How can one binder cover exposed hydrophobic side chains while also satisfying the backbone groups and charges beside them? That is the problem posed by this site on ferrous iron transport protein A from Bacillota, where helices adjoin strands and a short loop. The binder is a nanobody. All structures and binding verdicts here come from computation, not experiment.

Target sequence: MHHADTVTPENCHTHSAGGPRVPLSFVRAGKEATVQSVSGKDETKRFLGSLGLVEGAHVCVISEMNGDVIVKVKGTRVAISKSMARRVMTV

Starting nanobody: DVQLVESGGGVVQPGGSLRLSCVASGYSISFYIMGWYRQAPGKEREKVAHIDGFGDTDYADSAKGRFTISRDESKNTVYLQMNSLRPEDTAAYYCRALHMLNALAYWGQGTLVTVSS

Computed backbone of the complex, before any changes:
Amino acid sequence: MHHADTVTPENCHTHSAGGPRVPLSFVRAGKEATVQSVSGKDETKRFLGSLGLVEGAHVCVISEMNGDVIVKVKGTRVAISKSMARRVMTV
Amino acid sequence: DVQLVESGGGVVQPGGSLRLSCVASGYSISFYIMGWYRQAPGKEREKVAHIDGFGDTDYADSAKGRFTISRDESKNTVYLQMNSLRPEDTAAYYCRALHMLNALAYWGQGTLVTVSS
């Protein structure tokens, strides 16, 4: 029986302890982070918001590869480029 | 589902240039992170360049300064301009479309680039 010891590829682990504020592009696969802010041009911010990447949102990084990331937010898997991930600050 | 067809590969001498094209059909490339990858015989497939729906680009170190990814939305086409080609650039080159809204990836059939004397 595999209770809390089983980790699937799409499960994320969080800790409540305060961490440094970092761009989403620095968050490793398997980690959850909370969106602190989103910067950039209005079109980019609106697009990221439409994916659920808004202040206070919980984001689980599923995969990272040369800065491009696949994340799970509000139950939906989305892909964001390295440039877009840098615009999302997390804690 | 997007379909991707690459073209423009061929045989060139060291120092030469080629322009690869990737024509997409089915859906607008603006919804995808488009990319070029390559695979040399006996090696793993590797990223060469990406371009997103906002036109922002990212390059592998091996491509910086020599290759340029670009797109033409009116033709739903992504290009890879390859300059100063070296024998190490010999590979099959593949176009990839990564759908931003569902994180699904689609691949073309590949086009062969051979750089030799």

Numbering is sequential along each chain, not by an antibody scheme. Residues belong to the nanobody unless marked as the target's.

## Variant 1

Is Ile33→Val/Asp52→Tyr/Leu98→Phe predicted to bind better or worse than the starting design? Ile33 lies against target residues 79–81, Asp52 hydrogen-bonds to target Ser81, and Leu98 touches target Ala79.

Prediction: Far worse, with no reliable binding arrangement. Losing the aspartate's hydrogen bond while adding two rings may spoil the fit.

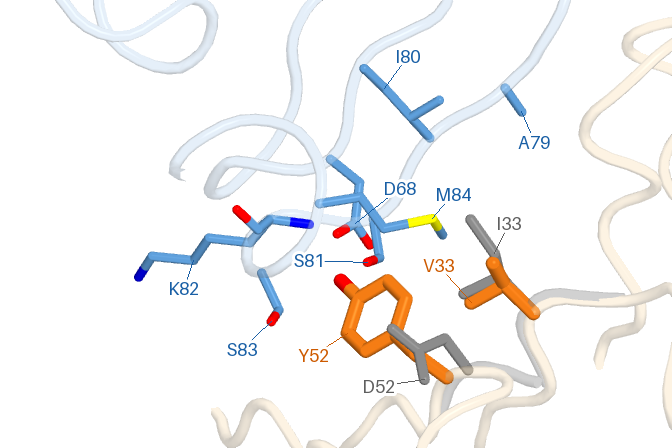
Asp52→Tyr/Ile33→Val is overlaid on the earlier pose, old side chains gray and new ones orange, with target residues including Ala79 and Ser81 blue. These views use one predicted model apiece and draw its polar contacts as dashes; the text goes by what most predictions agree on, which may be fewer bonds.

## Variant 2

Does Ile33→Leu/Phe54→Gly compromise recognition? Ile33 meets the target's strand, while Phe54 covers target Glu43, Phe47 and Met84.

Prediction: Yes, severely. No convincing complex forms, perhaps because glycine removes hydrophobic cover and leucine branches differently from isoleucine.

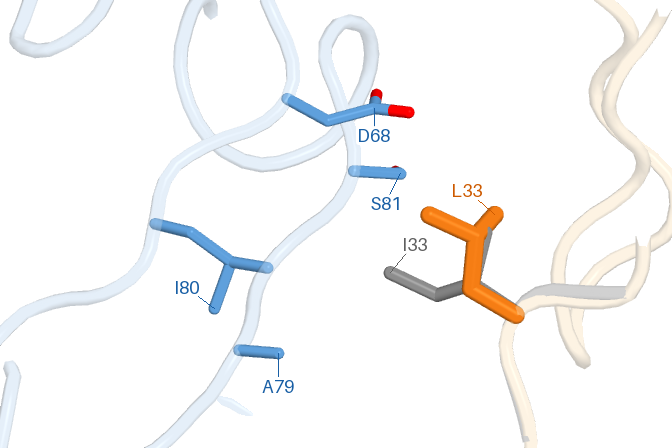
Ile33→Leu is overlaid on the earlier pose beside target Ala79, Ile80 and Ser81.

## Variant 3

Would dropping Ile33→Val/Asp52→Leu mean missing a better predicted binder? Both original residues touch target Ser81.

Prediction: No, modelled binding declines sharply. The placement is uncertain, but leucine cannot supply aspartate's hydrogen bond, and valine may pack less fully.

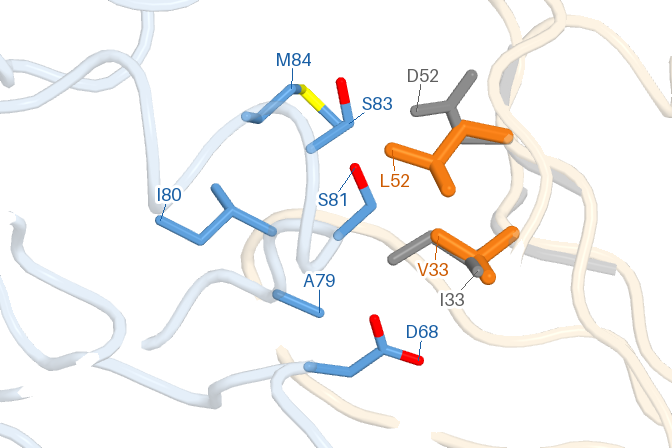
Ile33→Val/Asp52→Leu is overlaid on the earlier pose near target Ser81 and Met84.

## Variant 4

Would ordering Leu101→Phe/Asn102→Thr be expected to give me a better binder? In CDR3, Leu101 grazes target Leu51 and residues 76–78, and Asn102 brushes target Arg77.

Prediction: Yes, and both replacements carry forward. Phe101 rests against target Phe47 and Leu51, while Thr102 remains peripheral. The ring plausibly reaches this hydrophobic patch better, though neither change is tested alone.

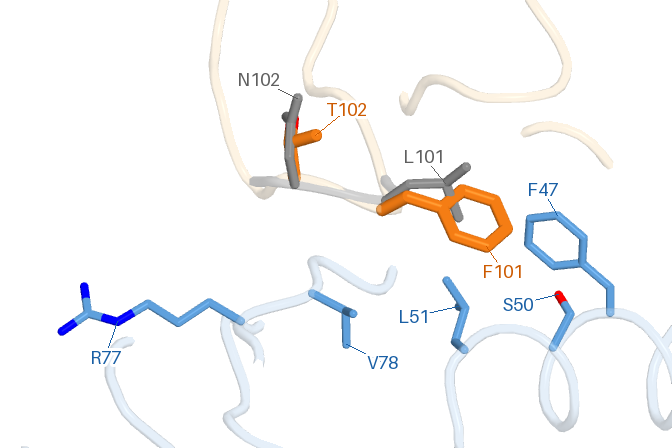
Leu101→Phe/Asn102→Thr appears with target Phe47, Leu51 and Arg77.

## Variant 5

Is Ser30→Ile/Ile33→His/Phe101→Ala expected to bind better or worse than the best design so far? Ser30 has no lasting contact, Ile33 touches target Asp68, Ile80 and Ser81, and Phe101 covers target Phe47 and Leu51.

Prediction: Far worse. His33 hydrogen-bonds to the backbone of target Ala79 and Ser81, Ile30 stays unengaged, and Ala101 only skims target Arg77 and Val78. Lost aromatic packing may outweigh the new bonds.

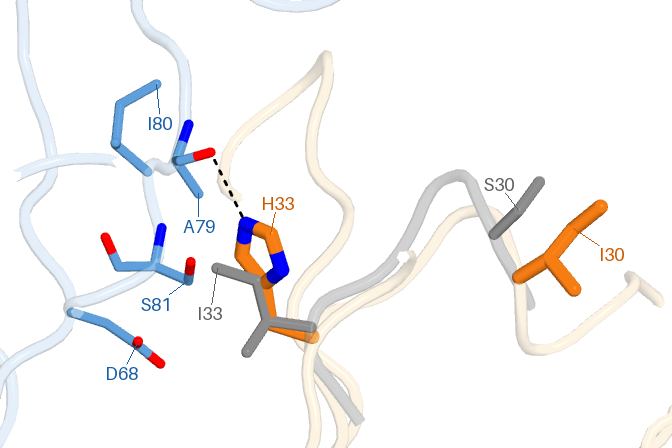
Ser30→Ile/Ile33→His appears with target Asp68, Ala79 and Ser81.

## Variant 6

Does Phe54→Val/Ala103→Tyr compromise recognition? Phe54 meets the target's helices, and Ala103 nestles against target Ile70, Arg77 and Val78.

Prediction: Yes, severely, leaving no dependable pose. Tyrosine may overfill alanine's space, and valine may cover too little.

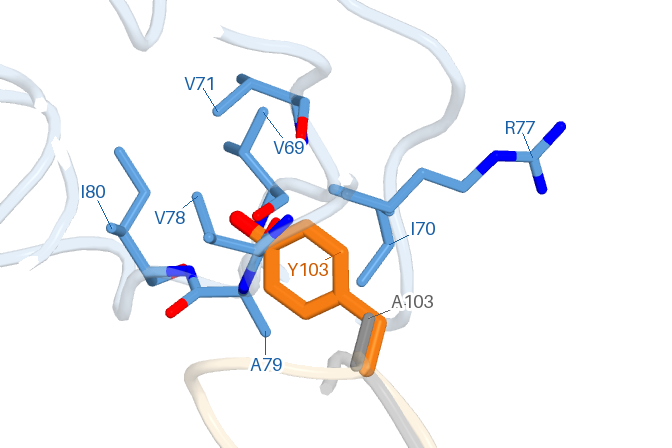
Ala103→Tyr is overlaid on the earlier pose against target Ile70, Arg77 and Val78.

## Variant 7

Would skipping Ser30→Thr/Leu98→His mean missing a better predicted binder? Ser30 lacks a steady partner, while Leu98 touches target Asp68 and Ala79.

Prediction: No, computed binding falls steeply, and the model cannot place the nanobody confidently. Polar histidine is the likelier cause, since it replaces a packing residue.

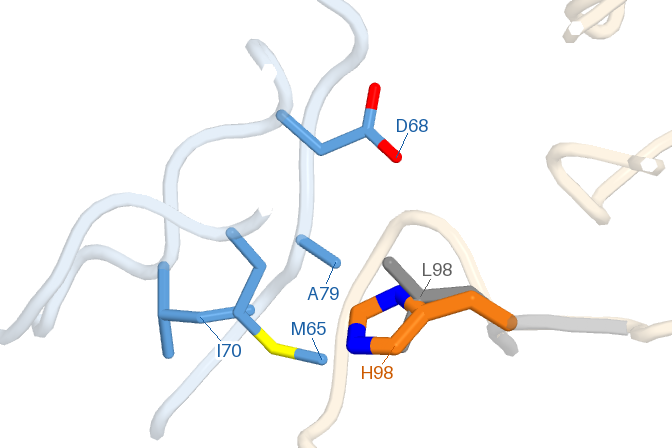
Leu98→His is overlaid on the earlier pose near target Asp68, Ile70 and Ala79.

## Variant 8

Is Phe31→Tyr/Asp52→Pro/Arg96→Lys expected to give me a better binder? Phe31 has no lasting contact, Asp52 bonds to target Ser81, and Arg96 forms a salt bridge with target Asp68.

Prediction: No, a far worse one, without a trustworthy pose. Proline lacks the bonding side chain, and lysine may not match arginine's reach.

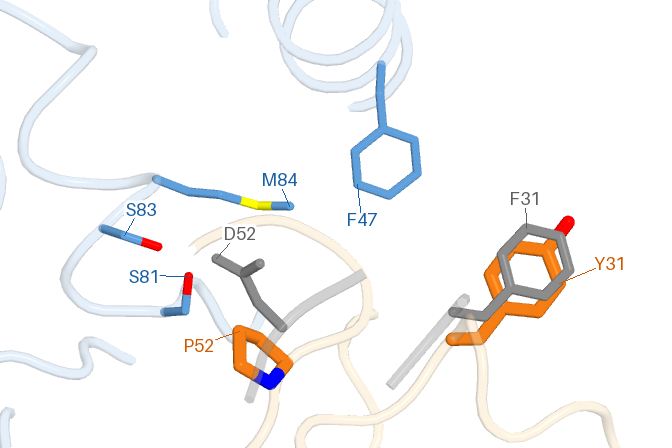
Phe31→Tyr/Asp52→Pro appears with target Phe47, Ser81 and Met84.

## Variant 9

Is Leu98→His/Met100→Trp/Phe101→Tyr predicted to bind better or worse? Leu98 touches target Asp68 and Ala79. Met100 bonds backbone-to-backbone with target Ala79 and, together with Phe101, covers target Phe47.

Prediction: Far worse, with no clear docking position. Tryptophan may crowd the strand pairing, although His98 is also suspect after variant 7.

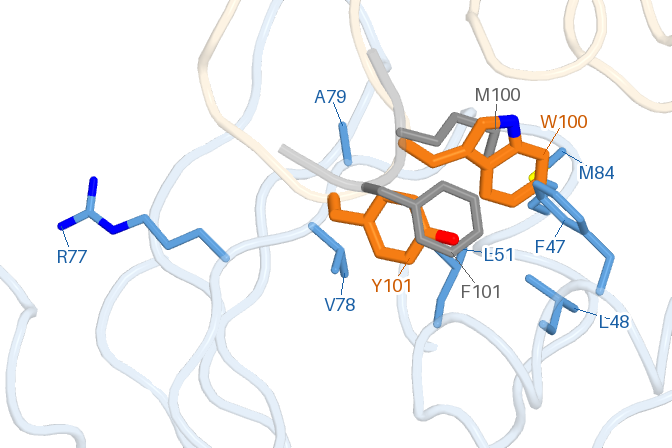
Met100→Trp/Phe101→Tyr is overlaid on the earlier pose near target Phe47, Leu51 and Ala79.

## Variant 10

Does Phe54→Leu/Asp58→Glu compromise recognition? In CDR2, Phe54 contacts target Glu43, Phe47 and Met84, while Asp58 grazes target Asn66 and Lys82.

Prediction: No, recognition improves, and both replacements are kept. Leu54 trades target Glu43 for Thr44, retaining the hydrophobic partners, and Glu58 hydrogen-bonds to the backbone of target Ser83. Target Asp68 gains a salt bridge with Lys47 but loses its bond to His50. Leucine's shape, glutamate's longer reach or both may help.

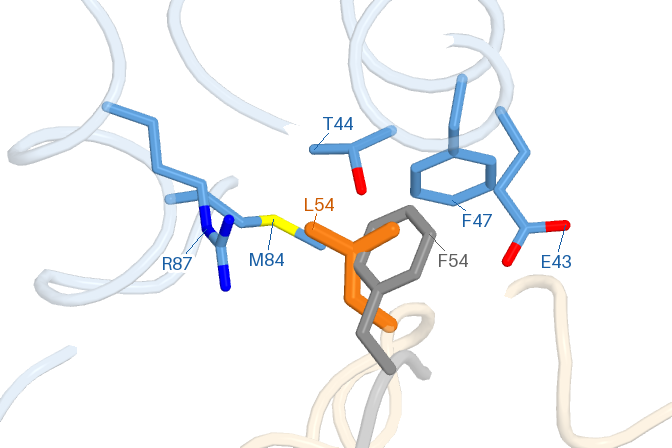
Phe54→Leu appears with target Thr44, Phe47 and Met84.

## Variant 11

Would dropping Tyr32→Phe/Gly53→Pro/Met100→Ala mean missing a better predicted binder? Tyr32 has no steady partner. Gly53 skims target Phe47 and Met84, which Met100 contacts along with target Ala79.

Prediction: Yes, modelled binding improves, and this becomes the best design so far. Pro53 now meets target Phe47, Ala100 sheds methionine's packing but keeps the backbone bond to target Ala79, and Phe32 stays unengaged. Proline may replace some of that packing while stiffening CDR2.

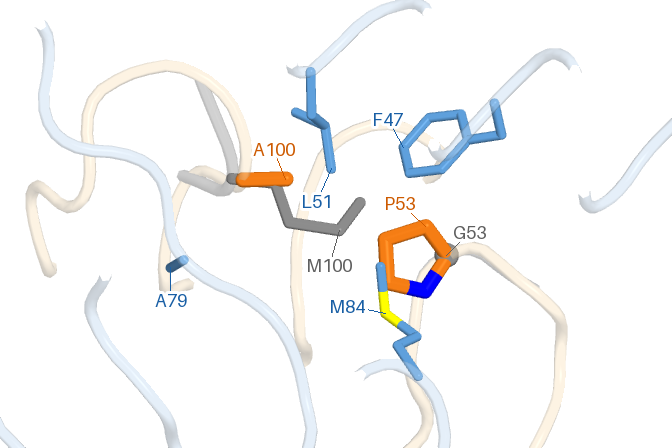
Gly53→Pro/Met100→Ala appears with target Phe47, Ala79 and Met84.

## Variant 12

Would ordering Leu54→Tyr/Ala103→Ser be expected to give me a better binder? Leu54 touches target Thr44, Phe47 and Met84, and Ala103 touches target Ile70, Arg77 and Val78.

Prediction: No, a far worse one, with no credible complex. Both replacements bring hydroxyls to packed positions, where shedding water may be costly.

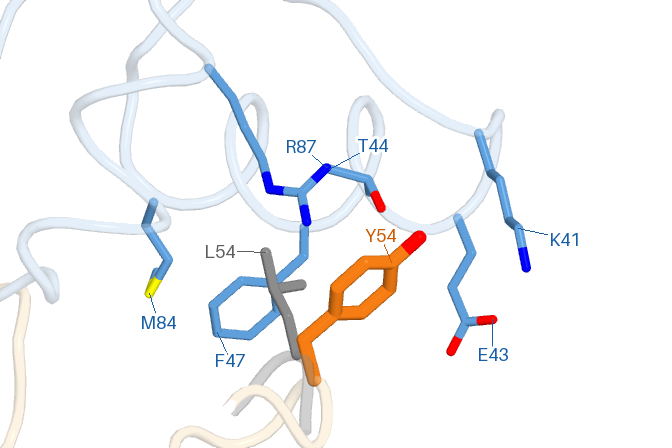
Leu54→Tyr is overlaid on the earlier pose near target Thr44, Phe47 and Met84.

## Variant 13

Is Leu54→Phe/Arg96→Ser/Phe101→Asp expected to bind better or worse? Leu54 and Phe101 both contact target Phe47, and Arg96 pairs with target Asp68.

Prediction: Far worse, and the pose is unresolved. Earlier designs accommodate Phe54, so suspicion falls on the removed salt bridge and the charge facing a hydrophobic patch.

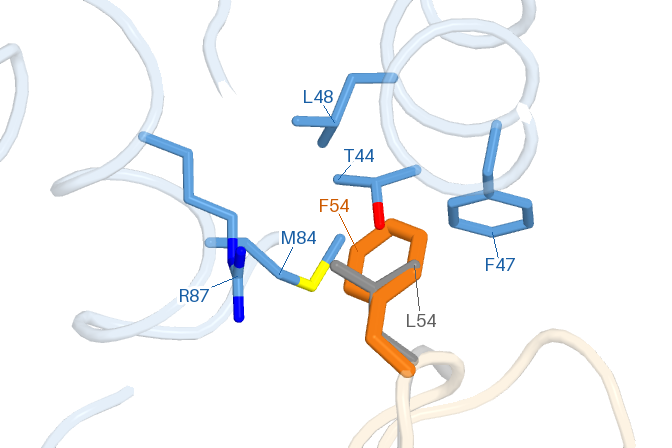
Leu54→Phe is overlaid on the earlier pose beside target Thr44, Phe47 and Met84.

## Variant 14

Does Leu54→Pro/Phe101→Leu compromise recognition? Leu54 meets target Thr44, Phe47 and Met84, while Phe101 spans target Phe47, Ser50 and Leu51.

Prediction: Yes, recognition weakens. Pro54 loses target Met84, Leu101 retains only target Leu51, and Lys47 releases target Asn66 and Asp68. Reduced packing probably outweighs new hydrogen bonds from Tyr37 and His50.

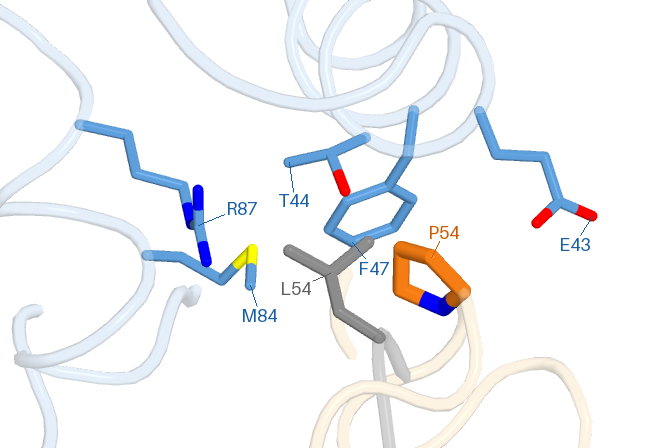
Leu54→Pro appears with target Thr44, Phe47 and Met84.

## Variant 15

Would skipping Arg96→Ser/Ala100→Val/Phe101→Tyr mean missing a better predicted binder? The existing residues engage target Asp68, Ala79 and the Phe47 patch, respectively.

Prediction: No, computed binding declines. Val100 adds contact with target Phe47 and Leu51, and Tyr101 hydrogen-bonds to target Ser50 but leaves target Phe47. Ser96 makes no steady contact, so the missing salt bridge may outweigh these additions.

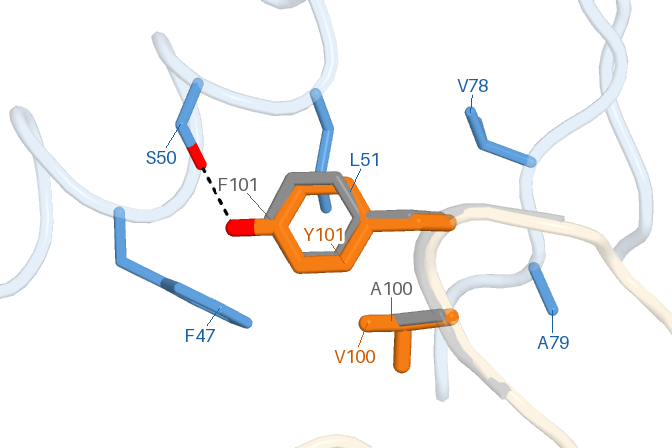
Ala100→Val/Phe101→Tyr appears with target Phe47, Ser50 and Leu51.

## Variant 16

Is Asp52→Glu/Thr102→Pro expected to give me a better binder? Asp52 bonds to target Ser81 and touches target Met84, while Thr102 brushes target Arg77.

Prediction: No, a far worse one, lacking a reliable pose. Glutamate may be too long, or proline may distort CDR3.

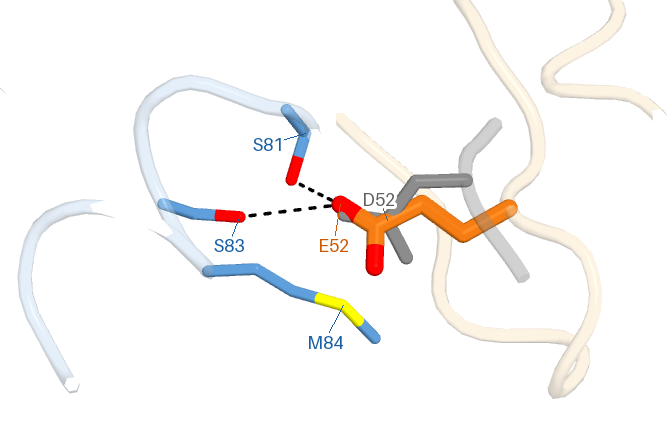
Asp52→Glu appears with target Ser81, Ser83 and Met84.

## Variant 17

Is Asp56→Asn/Leu104→Arg/Ala105→Val predicted to bind better or worse? Asp56 hydrogen-bonds to target Ser83 and pairs with target Arg87. The other two lack steady contacts.

Prediction: About the same, so it is not adopted. Asn56 simply rests against target Ser83, and Arg104 and Val105 stay unengaged. The contacts do not explain why losing those bonds costs so little.

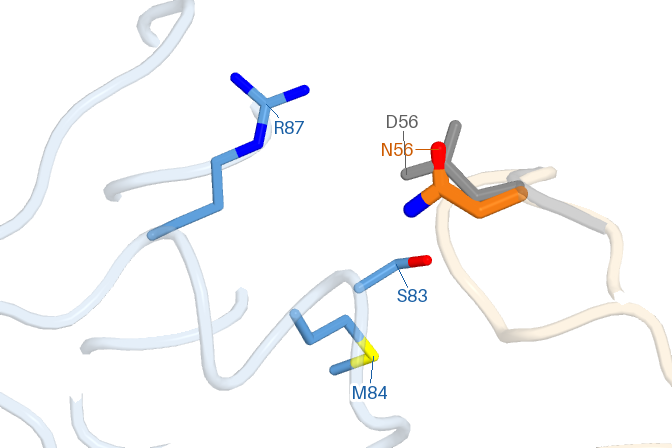
Asp56→Asn appears with target Ser83, Met84 and Arg87.

## Variant 18

Does Phe31→Gly/Ala105→Ile compromise recognition? Neither existing residue touches the target consistently.

Prediction: No, recognition is essentially unaffected, and the best design so far stands. Neither new residue engages the target, which probably explains the tolerance.

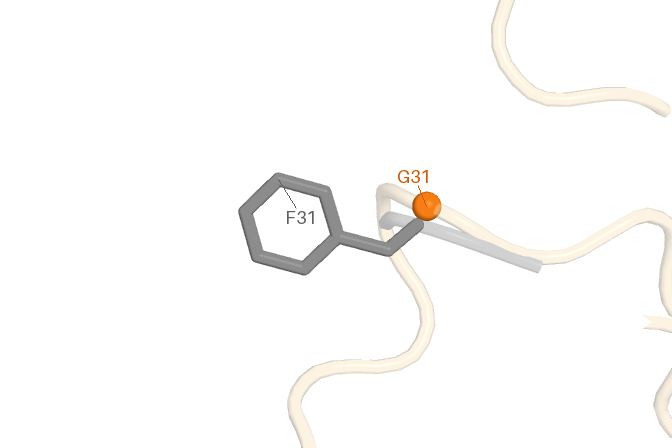
Phe31→Gly appears with no target residue close enough to draw.

## The overall best

Variant 11 is the best design, predicted to bind far better than the start through a confidently modelled interface. It carries Tyr32→Phe/Gly53→Pro/Phe54→Leu/Asp58→Glu/Met100→Ala/Leu101→Phe/Asn102→Thr.

Final sequence: DVQLVESGGGVVQPGGSLRLSCVASGYSISFFIMGWYRQAPGKEREKVAHIDPLGDTEYADSAKGRFTISRDESKNTVYLQMNSLRPEDTAAYYCRALHAFTALAYWGQGTLVTVSS

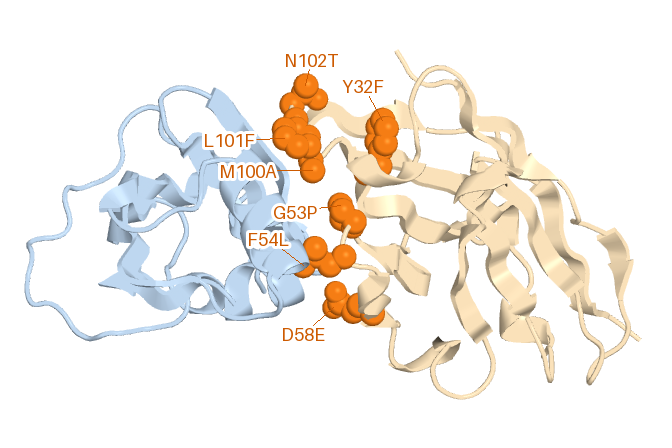
The final complex shows the target in pale blue, the nanobody in pale orange and the replaced side chains as orange spheres.

## What does this target want?

Because replacements always come in groups, individual preferences are inferred. The predictions favor hydrophobic cover for target Phe47, Leu51 and Met84, supplied by Pro53, Leu54 and aromatic Phe101. Along the target's strands, they favor aliphatic Ile33 and Leu98, small Ala103, and a backbone bond from position 100 to target Ala79, for which alanine suffices. The preferred polar partners are short Asp52 for target Ser81, longer Glu58 for target Ser83, and positive Arg96 and Lys47 for target Asp68.

Positions 31, 56, 104 and 105 appear more forgiving. The predictions argue against shrinking or charging residue 101, adding bulk or polarity at 98 or 103, replacing Asp52, or trading hydrophobic packing and the Arg96 salt bridge for extra hydrogen bonds.